Designing a nanobody against a cupin domain-containing protein

An aspartate stands out in this site, a negative charge on a strand among cysteines, valines and isoleucines. The target is a cupin domain-containing protein from Alcaligenes xylosoxydans xylosoxydans, and the binder is a nanobody.

Target sequence: MHGWSRIELAPLLKRRVFSSTQPAETRERVSEALKEHRLTWKGGRVDAELNRARFGALSVCTLRYGAEVHIEPDRLQDFMLVQVPLRGRARIECGTDCVDAHPDCAAVIAPNRALKLHWEAGCEQLLLKIPRGKLEAIGHRIFGDAAARPPGLQPRATPG

Starting nanobody: QVQLVESGGGSVQAGGSLRLSCAASGSISSIKTMAWFRQAPGKGREGVAVIFEIKIYADAVKGRFTISQDNAKNTLYLQMNSLKPEDTAMYYCAAQNRDIVIFGGSSSERFDYWGQGTQVTVSS

Co-folded model of the target and the binder:
């Protein structure tokens, strides 16, 4: 199985934004840190944790809820979203497109898309929120900090 | 529809370099994502590199391979440096118009258009 280990994420895991066993607090804190969203709790024990590092306009996060959740975030306008399951499985719906994601894979979603996310209990994700216009500059900073490096990402060359 | 034609394969010794090309033609304005896959004998197809709004590489080729494209020529490239015998495979160009890009396991099932492949052989 290929993916990020918790050793590679150790500096990010020291950047705790919050942890909570309370559904309402969790929803509010995730909205403040990432994006306004509709959150539906489907079952299991709430054991939420969000860690975040910012590198200019790039946000790199790990997030778990503990419980099974369905998430409908507000659209990420001019941001690309990369989701890498670190543990557990998730389903991503975007328009008529639908995919099951697990730790073997990264999912990349273009900006300004309506999403429905379904995370099984115990699912934990690495999330990158990347502004479209900042990819090259952010890529150079990311490659210089191996501890926060997402798998295999490089800035796309801008066409002339 | 969409046609993809690969070229640039061949035989090289370990440590050598090759550059693969993929020319895209037909109804290409709907394509959102292009990628390179490879398949060694007796194995399944595996993703090598994908280009969307960012470039994503398999761990085995990271730092050695570079994906790029020339939109004016509708051509996708794979620059392969420091080649190893393990890189021996048939290399395929692929394209999709889906909103979610998956890289890793089962990603090949999401690509709708495929080239015929070009063979890369790396000898010890």
């Amino acid at each position: 199985m290929h993916g990020w280990s918790r050793i590679e994420l150790a500096p990010l895991l020291k950047r705790r934004v919050f942890s909570s066993t309370q559904p309402a607090e969790t929803r509010e804190r995730v909205s403040e840190a990432l994006k306004e969203h509709r959150l539906t709790w489907k079952g299991g024990r709430v054991d939420a944790e969000l860690n975040r590092a910012r590198f200019g306009a790039l946000s790199v996060c790990t997030l778990r809820y503990g419980a099974e959740v369905h998430i409908e975030p507000d659209r990420l306008q001019d941001f690309m979203l990369v989701q890498v399951p670190l543990r557990g499985r998730a389903r991503i719906e975007c328009g008529t497109d639908c995919v099951d994601a697990h730790p073997d894979c990264a999912a990349v979603i273009a900006p300004n898309r309506a999403l429905k996310l379904h995370w099984e209990a115990g699912c934990e994700q690495l999330l990158l929120k990347i502004p479209r216009g900042k990819l090259e500059a952010i890529g150079h900073r990311i490659f210089g900090d191996a501890a926060a490096r997402p798998p295999g990402l490089q800035p796309r060359a801008t066409p002339g | 529809q969409v046609q993809l034609v690969e070229s640039g394969g061949g035989s090289v010794q370990a440590g050598g370099s090759l550059r693969l090309s993929c020319a895209a033609s037909g109804s290409i304005s709907s394509i959102k994502t292009m990628a390179w896959f490879r398949q060694a004998p007796g194995k399944g197809r595996e993703g090598v590199a994908v280009i969307f709004e960012i470039k994503i590489y398999a761990d085995a080729v990271k730092g050695r391979f570079t994906i790029s494209q020339d939109n004016a020529k509708n051509t996708l490239y794979l620059q392969m440096n420091s080649l190893k015998p393990e890189d021996t495979a048939m290399y395929y160009c692929a394209a999709q118009n889906r909103d979610i890009v998956i890289f890793g396991g089962s990603s090949s099932e999401r690509f709708d258009y495929w080239g015929q492949g070009t063979q890369v052989t790396v000898s010890s």

Numbering runs sequentially along each chain. At the start, the binder's CDR3 pairs with a target strand at Ala106 and Val108 and reaches that aspartate, Asp97, while CDR2 lies against the target's Met80 and Val108. All structures and binding effects here are computed, with none measured experimentally. Mutations are always in the binder, and each variant is compared with the template, the best design so far.

1. What happens when I102V and F103L shrink neighboring CDR3 side chains? Prediction: affinity is higher, and this variant becomes the template. Val102 keeps contact with the target's Val99 and Cys105 but gives up Ala107. Leu103 preserves the backbone hydrogen bond to target Ala106 and adds contact with Trp4 and Val108. Smaller hydrophobic groups may fit better here, though the pose shifts and neither mutation is tested alone.

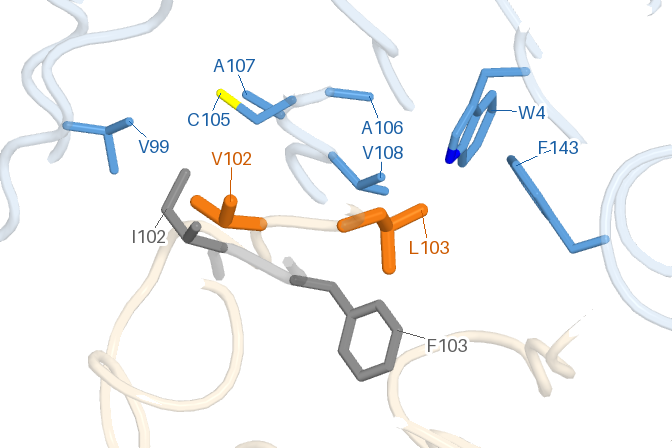
I102V and F103L near target Val99, Cys105, Ala106 and Val108, with old side chains gray, new ones orange and target residues blue. Each close-up shows one of several predicted models, with close polar atoms joined by dashes; a bond that most other predictions lack is treated as absent in the text.

2. How does I56F in CDR2 fare alongside R98S and R110N in CDR3? Prediction: the combination weakens binding, so the template stays. Phe56 adds target Val108 to the contact Ile56 made with Phe143. However, both arginines formed salt bridges with target Asp97, and the neutral replacements leave just a hydrogen bond and contact from Ser98. Lost charge pairing may outweigh the added packing.

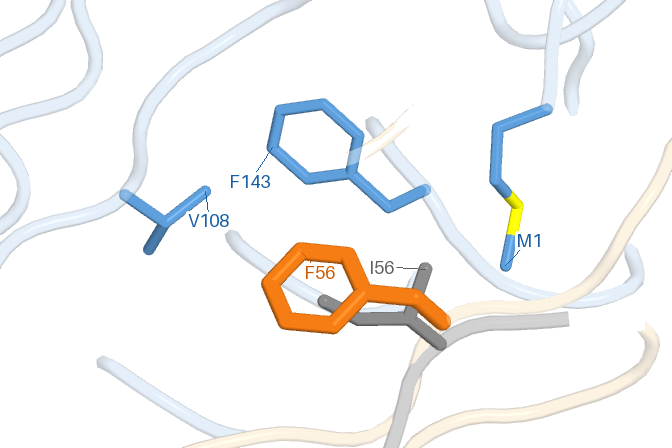
I56F with target Met1, Val108 and Phe143.

3. What does G105R do in CDR3? Prediction: it strengthens binding and is carried forward. Arg105 retains glycine's backbone hydrogen bond to target Asp104, and its long side chain reaches target Ala147. That contact, and a positive charge near an aspartate, plausibly help, even though the shifted pose costs binder Arg98 its salt bridge.

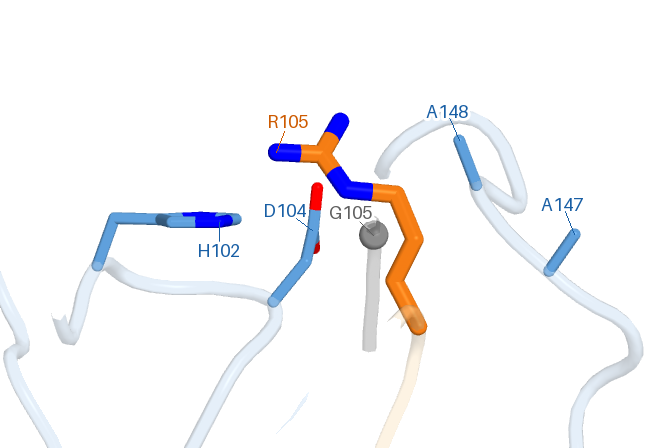
G105R with target His102, Asp104, Ala147 and Ala148.

4. What follows from I54L in CDR2 with D99G and S107G in CDR3? Prediction: affinity is lower, and the variant is dropped. Leu54 holds on to target Met80 but loses Leu135 and Ile138. Binder Asp99 had a salt bridge to target Arg113, contact with Cys94 and a hydrogen bond to Asp97; glycine only grazes them. Binder position 107 has no stable contact either way, so the other mutations are likelier causes.

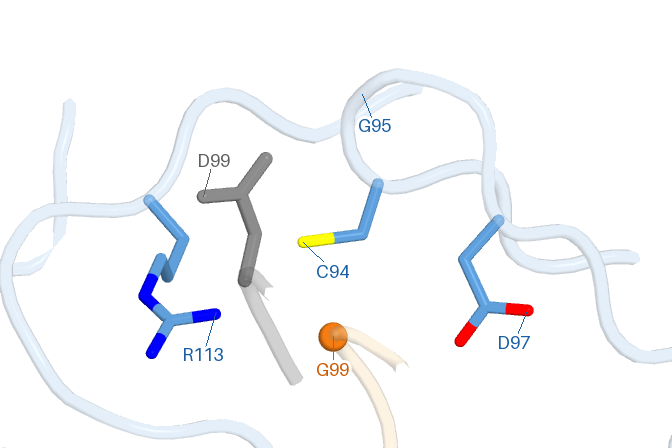
D99G with target Cys94, Gly95, Asp97 and Arg113.

5. What about Y57I in CDR2 with I100S and R110Y in CDR3? Prediction: these mutations greatly reduce affinity and are discarded. Ile100 nestled among the target's Ile92, Cys94, Asp97, Val99 and Ala107, whereas small, polar serine meets only Ile109. Tyr110 cannot keep the salt bridge to target Asp97, and Ile57 loses tyrosine's backbone bonds to target Ile138 and His140. Any of these losses could contribute.

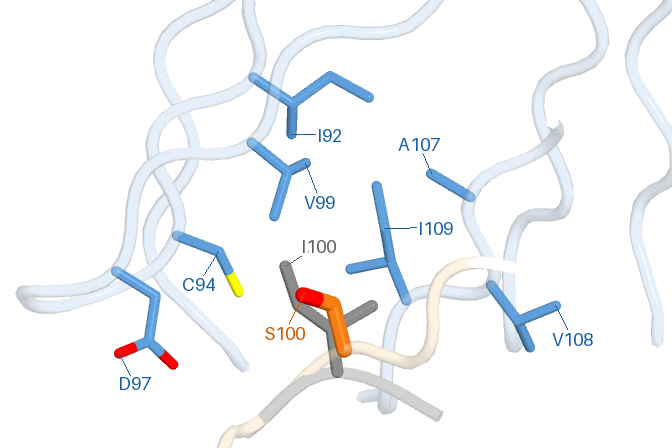
I100S with target Ile92, Cys94, Asp97, Val99 and Ile109.

6. What is the effect of T33A in CDR1? Prediction: binding is essentially unchanged, and the template stays. Neither threonine nor alanine makes steady contact with the target, which probably explains the indifference.

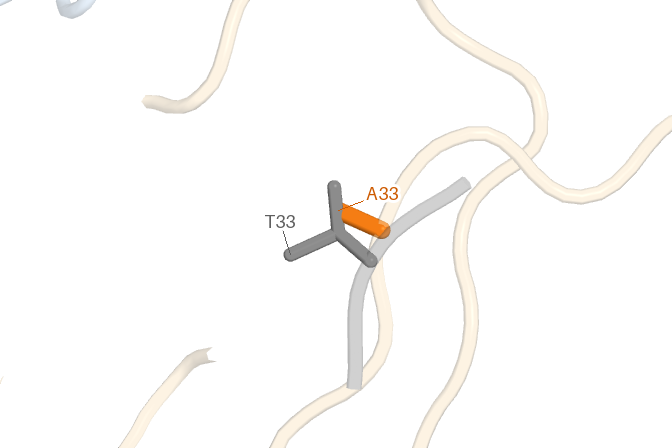
T33A, with no target residue close enough to draw.

7. How does T33A behave together with I56F and D59H in CDR2? Prediction: affinity rises, and all three enter the template. Ile56 now only brushed the target's Val108 and Phe143, while the larger Phe56 rests against both. Asp59 bonded to the backbone of target His140 and Arg141; His59 bonds to Arg141 and lies against it and Ala148. Binder Glu53 also gains a salt bridge to target Arg132. Since T33A alone was neutral, the CDR2 pair probably supplies the gain.

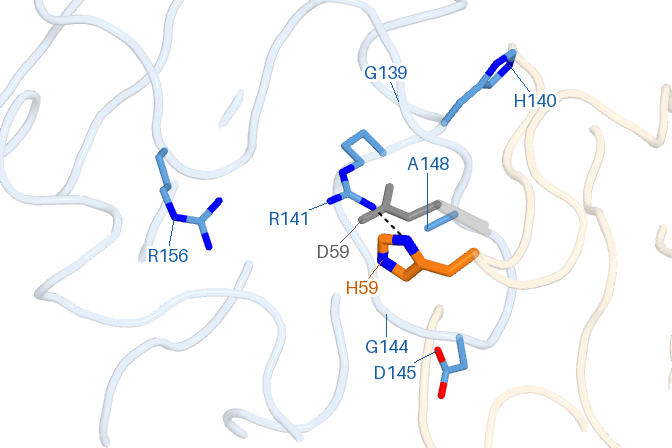
D59H with target His140, Arg141, Asp145 and Ala148.

8. What happens when F56L replaces that CDR2 ring with a branched chain? Prediction: binding weakens, so Phe56 stays. Leucine still touches target Phe143 but no longer reaches Val108. This single mutation suggests that spanning both takes more than hydrophobicity, and that the broad ring is a better shape.

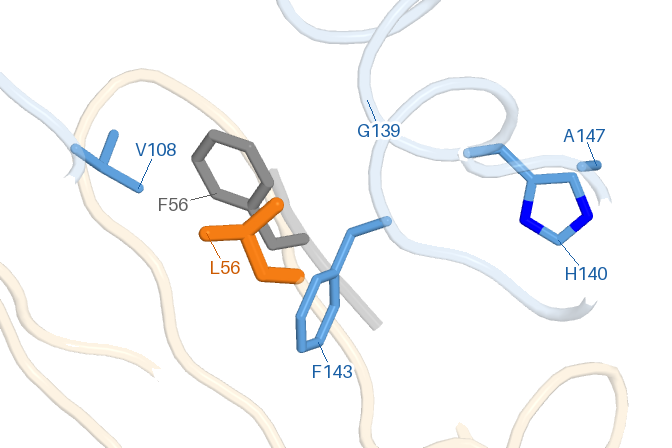
F56L with target Val108, His140 and Phe143.

9. What does I28T do in CDR1? Prediction: affinity stays about level, and the mutation is not adopted. Neither residue engages the target consistently, so added polarity seems to have little to act on.

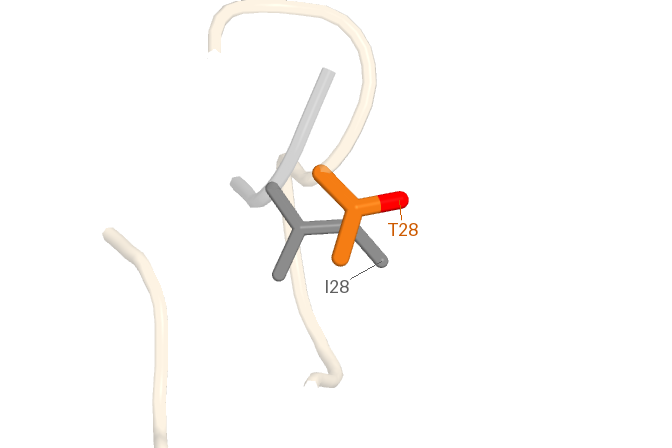
I28T, with no target residue near enough to show.

10. How do K55P and A58T fare in CDR2? Prediction: they leave binding much as it is, and the template is retained. Lys55 only skimmed the target helix at Glu136, Gly139 and His140, and proline skims Gly139 and nearby Phe143. Thr58 loses a faint contact with target Gly144. Both positions appear peripheral, and even losing binder Glu53's salt bridge carries no evident net cost.

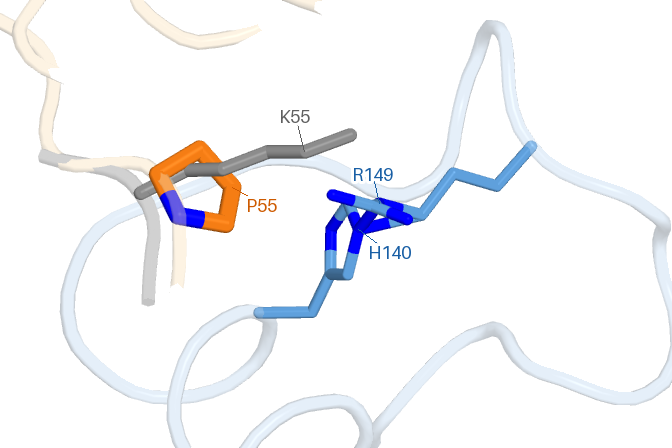
K55P with target His140 and Arg149, the old binder laid onto the new pose.

11. What follows from H59D in CDR2 with R98S and R105G in CDR3? Prediction: affinity falls, and the variant is set aside. Asp59 loses histidine's hold on target Arg141 and Ala148. Gly105 keeps the backbone bond to target Asp104 but lacks the salt bridge Arg105 makes in this template. Ser98 hydrogen-bonds to target Asp97, yet binder Asp99 and Ile100 lose their bonds to it. The cost may be spread across both loops.

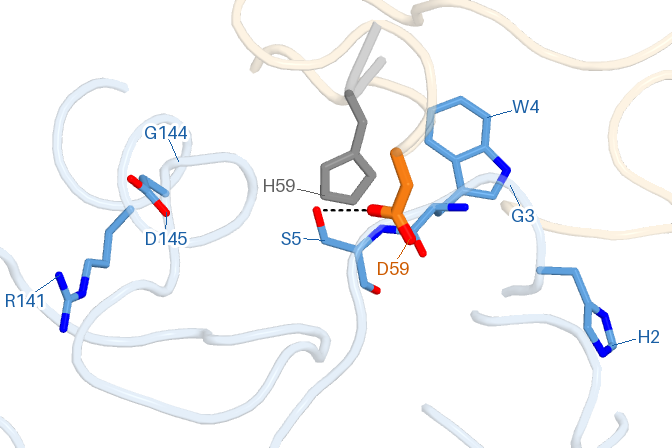
H59D with target Gly3, Trp4, Arg141 and Asp145.

12. And H59D with R98S, leaving binder Arg105 in place? Prediction: binding is far weaker, so the template stands. The nanobody adopts a different pose, with Asp59 against target Gly3 instead of Arg141, while Ser98 again bonds to target Asp97. The local contacts do not explain why this pair fares worse than the preceding trio.

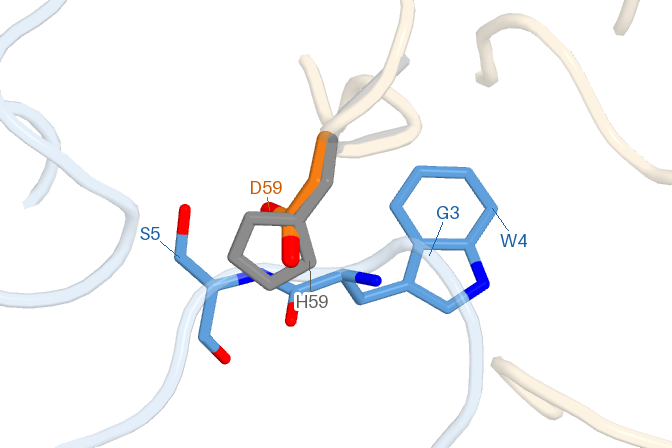
H59D with target Gly3, Trp4 and Ser5, the old binder laid onto the new pose.

13. What do E53W, A58D and H59E do to CDR2? Prediction: they sharply reduce affinity and are not kept. Glu53 touched target Met80 and Pro111 and paired with Arg132; bulky tryptophan lies against Leu135 and Arg156 instead. Neither new acid finds a stable partner, and binder Ile54 and Phe56 lose target Met80 and Val108, respectively. The loop appears to be unseated, with no single mutation clearly responsible.

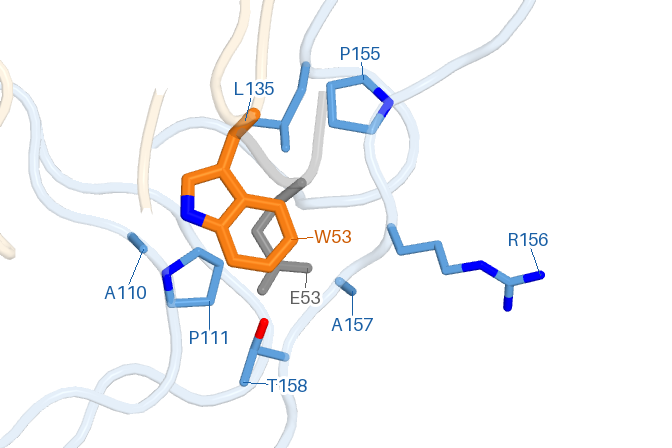
E53W with target Pro111, Leu135 and Arg156.

14. What about F56R and Y57L in CDR2? Prediction: affinity is much lower, and the template remains. Arg56 makes no lasting contact where phenylalanine bridged target Val108 and Phe143, a nonpolar surface unlikely to suit a charge. Leu57 exchanges a glancing contact with target His140 for one with Leu135, while binder Glu53 loses its partners.

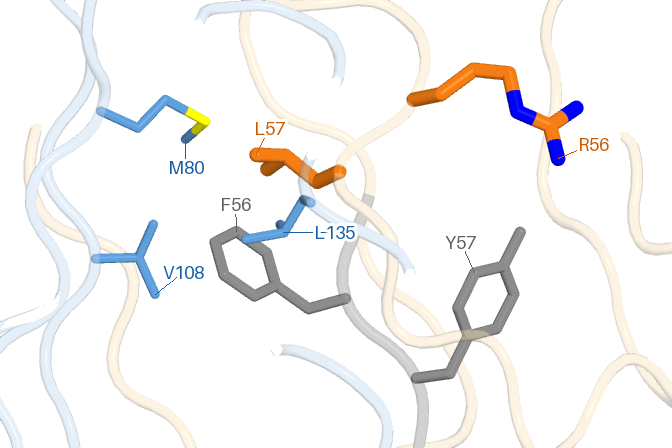
F56R and Y57L with target Met80, Val108 and Leu135, the old binder laid onto the new pose.

15. How does I54E in CDR2 combine with I100F in CDR3? Prediction: the pair greatly weakens binding and is discarded. Glu54 bonds to the target backbone at Gly133 and Leu135, but loses Ile130 and puts a charge beside Met80. Phe100 trades target Ile92 for Ile109, and the hydrogen bonds and Arg110 salt bridge from the binder to Asp97 are disrupted. Misplaced charge, excess bulk or both may be responsible.

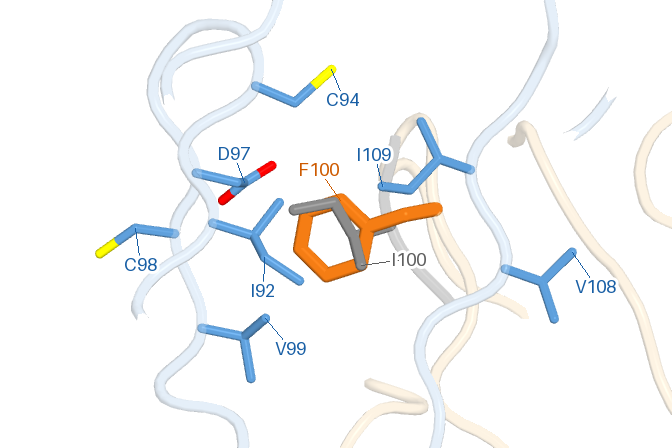
I100F with target Ile92, Cys94, Asp97, Val99 and Ile109.

16. What is the effect of F52L in CDR2? Prediction: it reduces affinity, so Phe52 stays. The ring covered the target's Met80, Val108, Ile109 and Ala110, while leucine retains only Met80. As at binder position 56, a broad aromatic face seems to cover the nonpolar surface better.

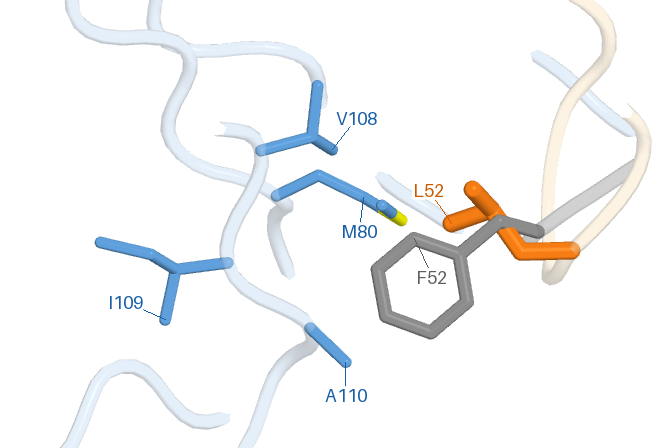
F52L with target Met80, Val108, Ile109 and Ala110.

17. What happens with F56G in CDR2 and S107Y in CDR3? Prediction: binding is weaker, and the template is unchanged. Without a side chain, Gly56 loses target Val108 and hardly meets Phe143. Tyr107 adds only a light touch on target Ala147 where serine had no steady contact, apparently too little to compensate.

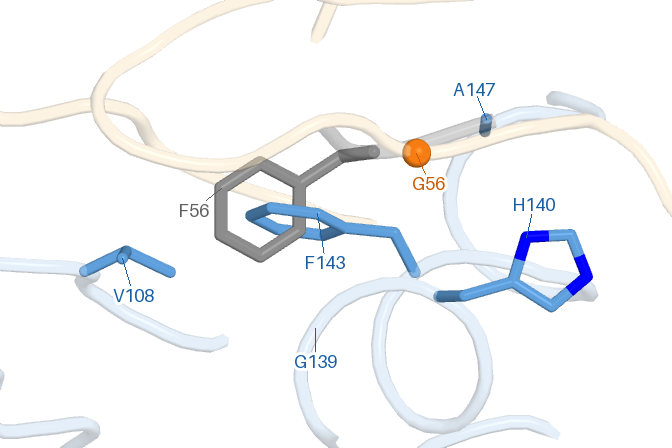
F56G with target Val108, His140 and Phe143.

The best design overall is variant 7, carrying T33A, I56F, D59H, I102V, F103L and G105R. Its predicted affinity is far higher than that of the starting nanobody, and its interface is modelled with confidence.

Final nanobody: QVQLVESGGGSVQAGGSLRLSCAASGSISSIKAMAWFRQAPGKGREGVAVIFEIKFYAHAVKGRFTISQDNAKNTLYLQMNSLKPEDTAMYYCAAQNRDIVVLGRSSSERFDYWGQGTQVTVSS

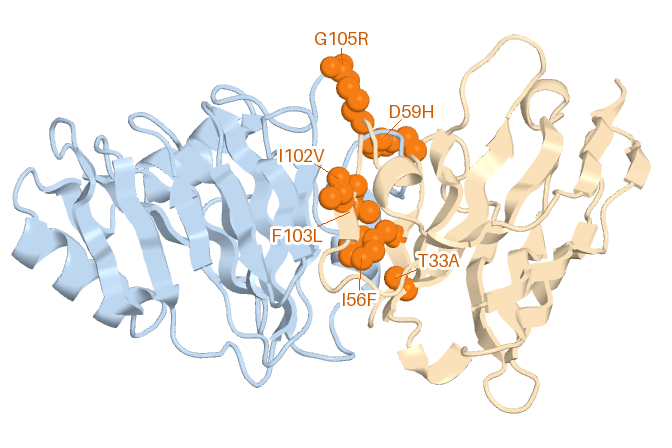
The final complex, with the target pale blue, the binder pale orange and side chains that differ from the start as orange spheres.

For this target, the predictions favor a CDR2 that covers the nonpolar surface around Met80, Val108 and Phe143. The clearest evidence is for aromatic rings at binder positions 52 and 56, where leucine alone lowers predicted affinity. Ile54, Glu53 near target Arg132 and His59 against target Arg141 complete that side, though they are tested only in combinations.

In CDR3, the predictions favor backbone pairing with target Asp104, Ala106 and Val108, with moderate hydrophobic side chains at binder Ile100, Val102 and Leu103. Complementary charges surround these: binder Arg105 by target Asp104, binder Arg98 and Arg110 by target Asp97, and binder Asp99 by target Arg113. Of these, only Arg105 is tested alone. Binder positions 28, 33, 55 and 58 tolerate the uncharged replacements tried. The modelled results argue against shrinking the rings, placing charge at positions 54 or 56, making position 100 polar or bulky, and removing the arginines around target Asp97.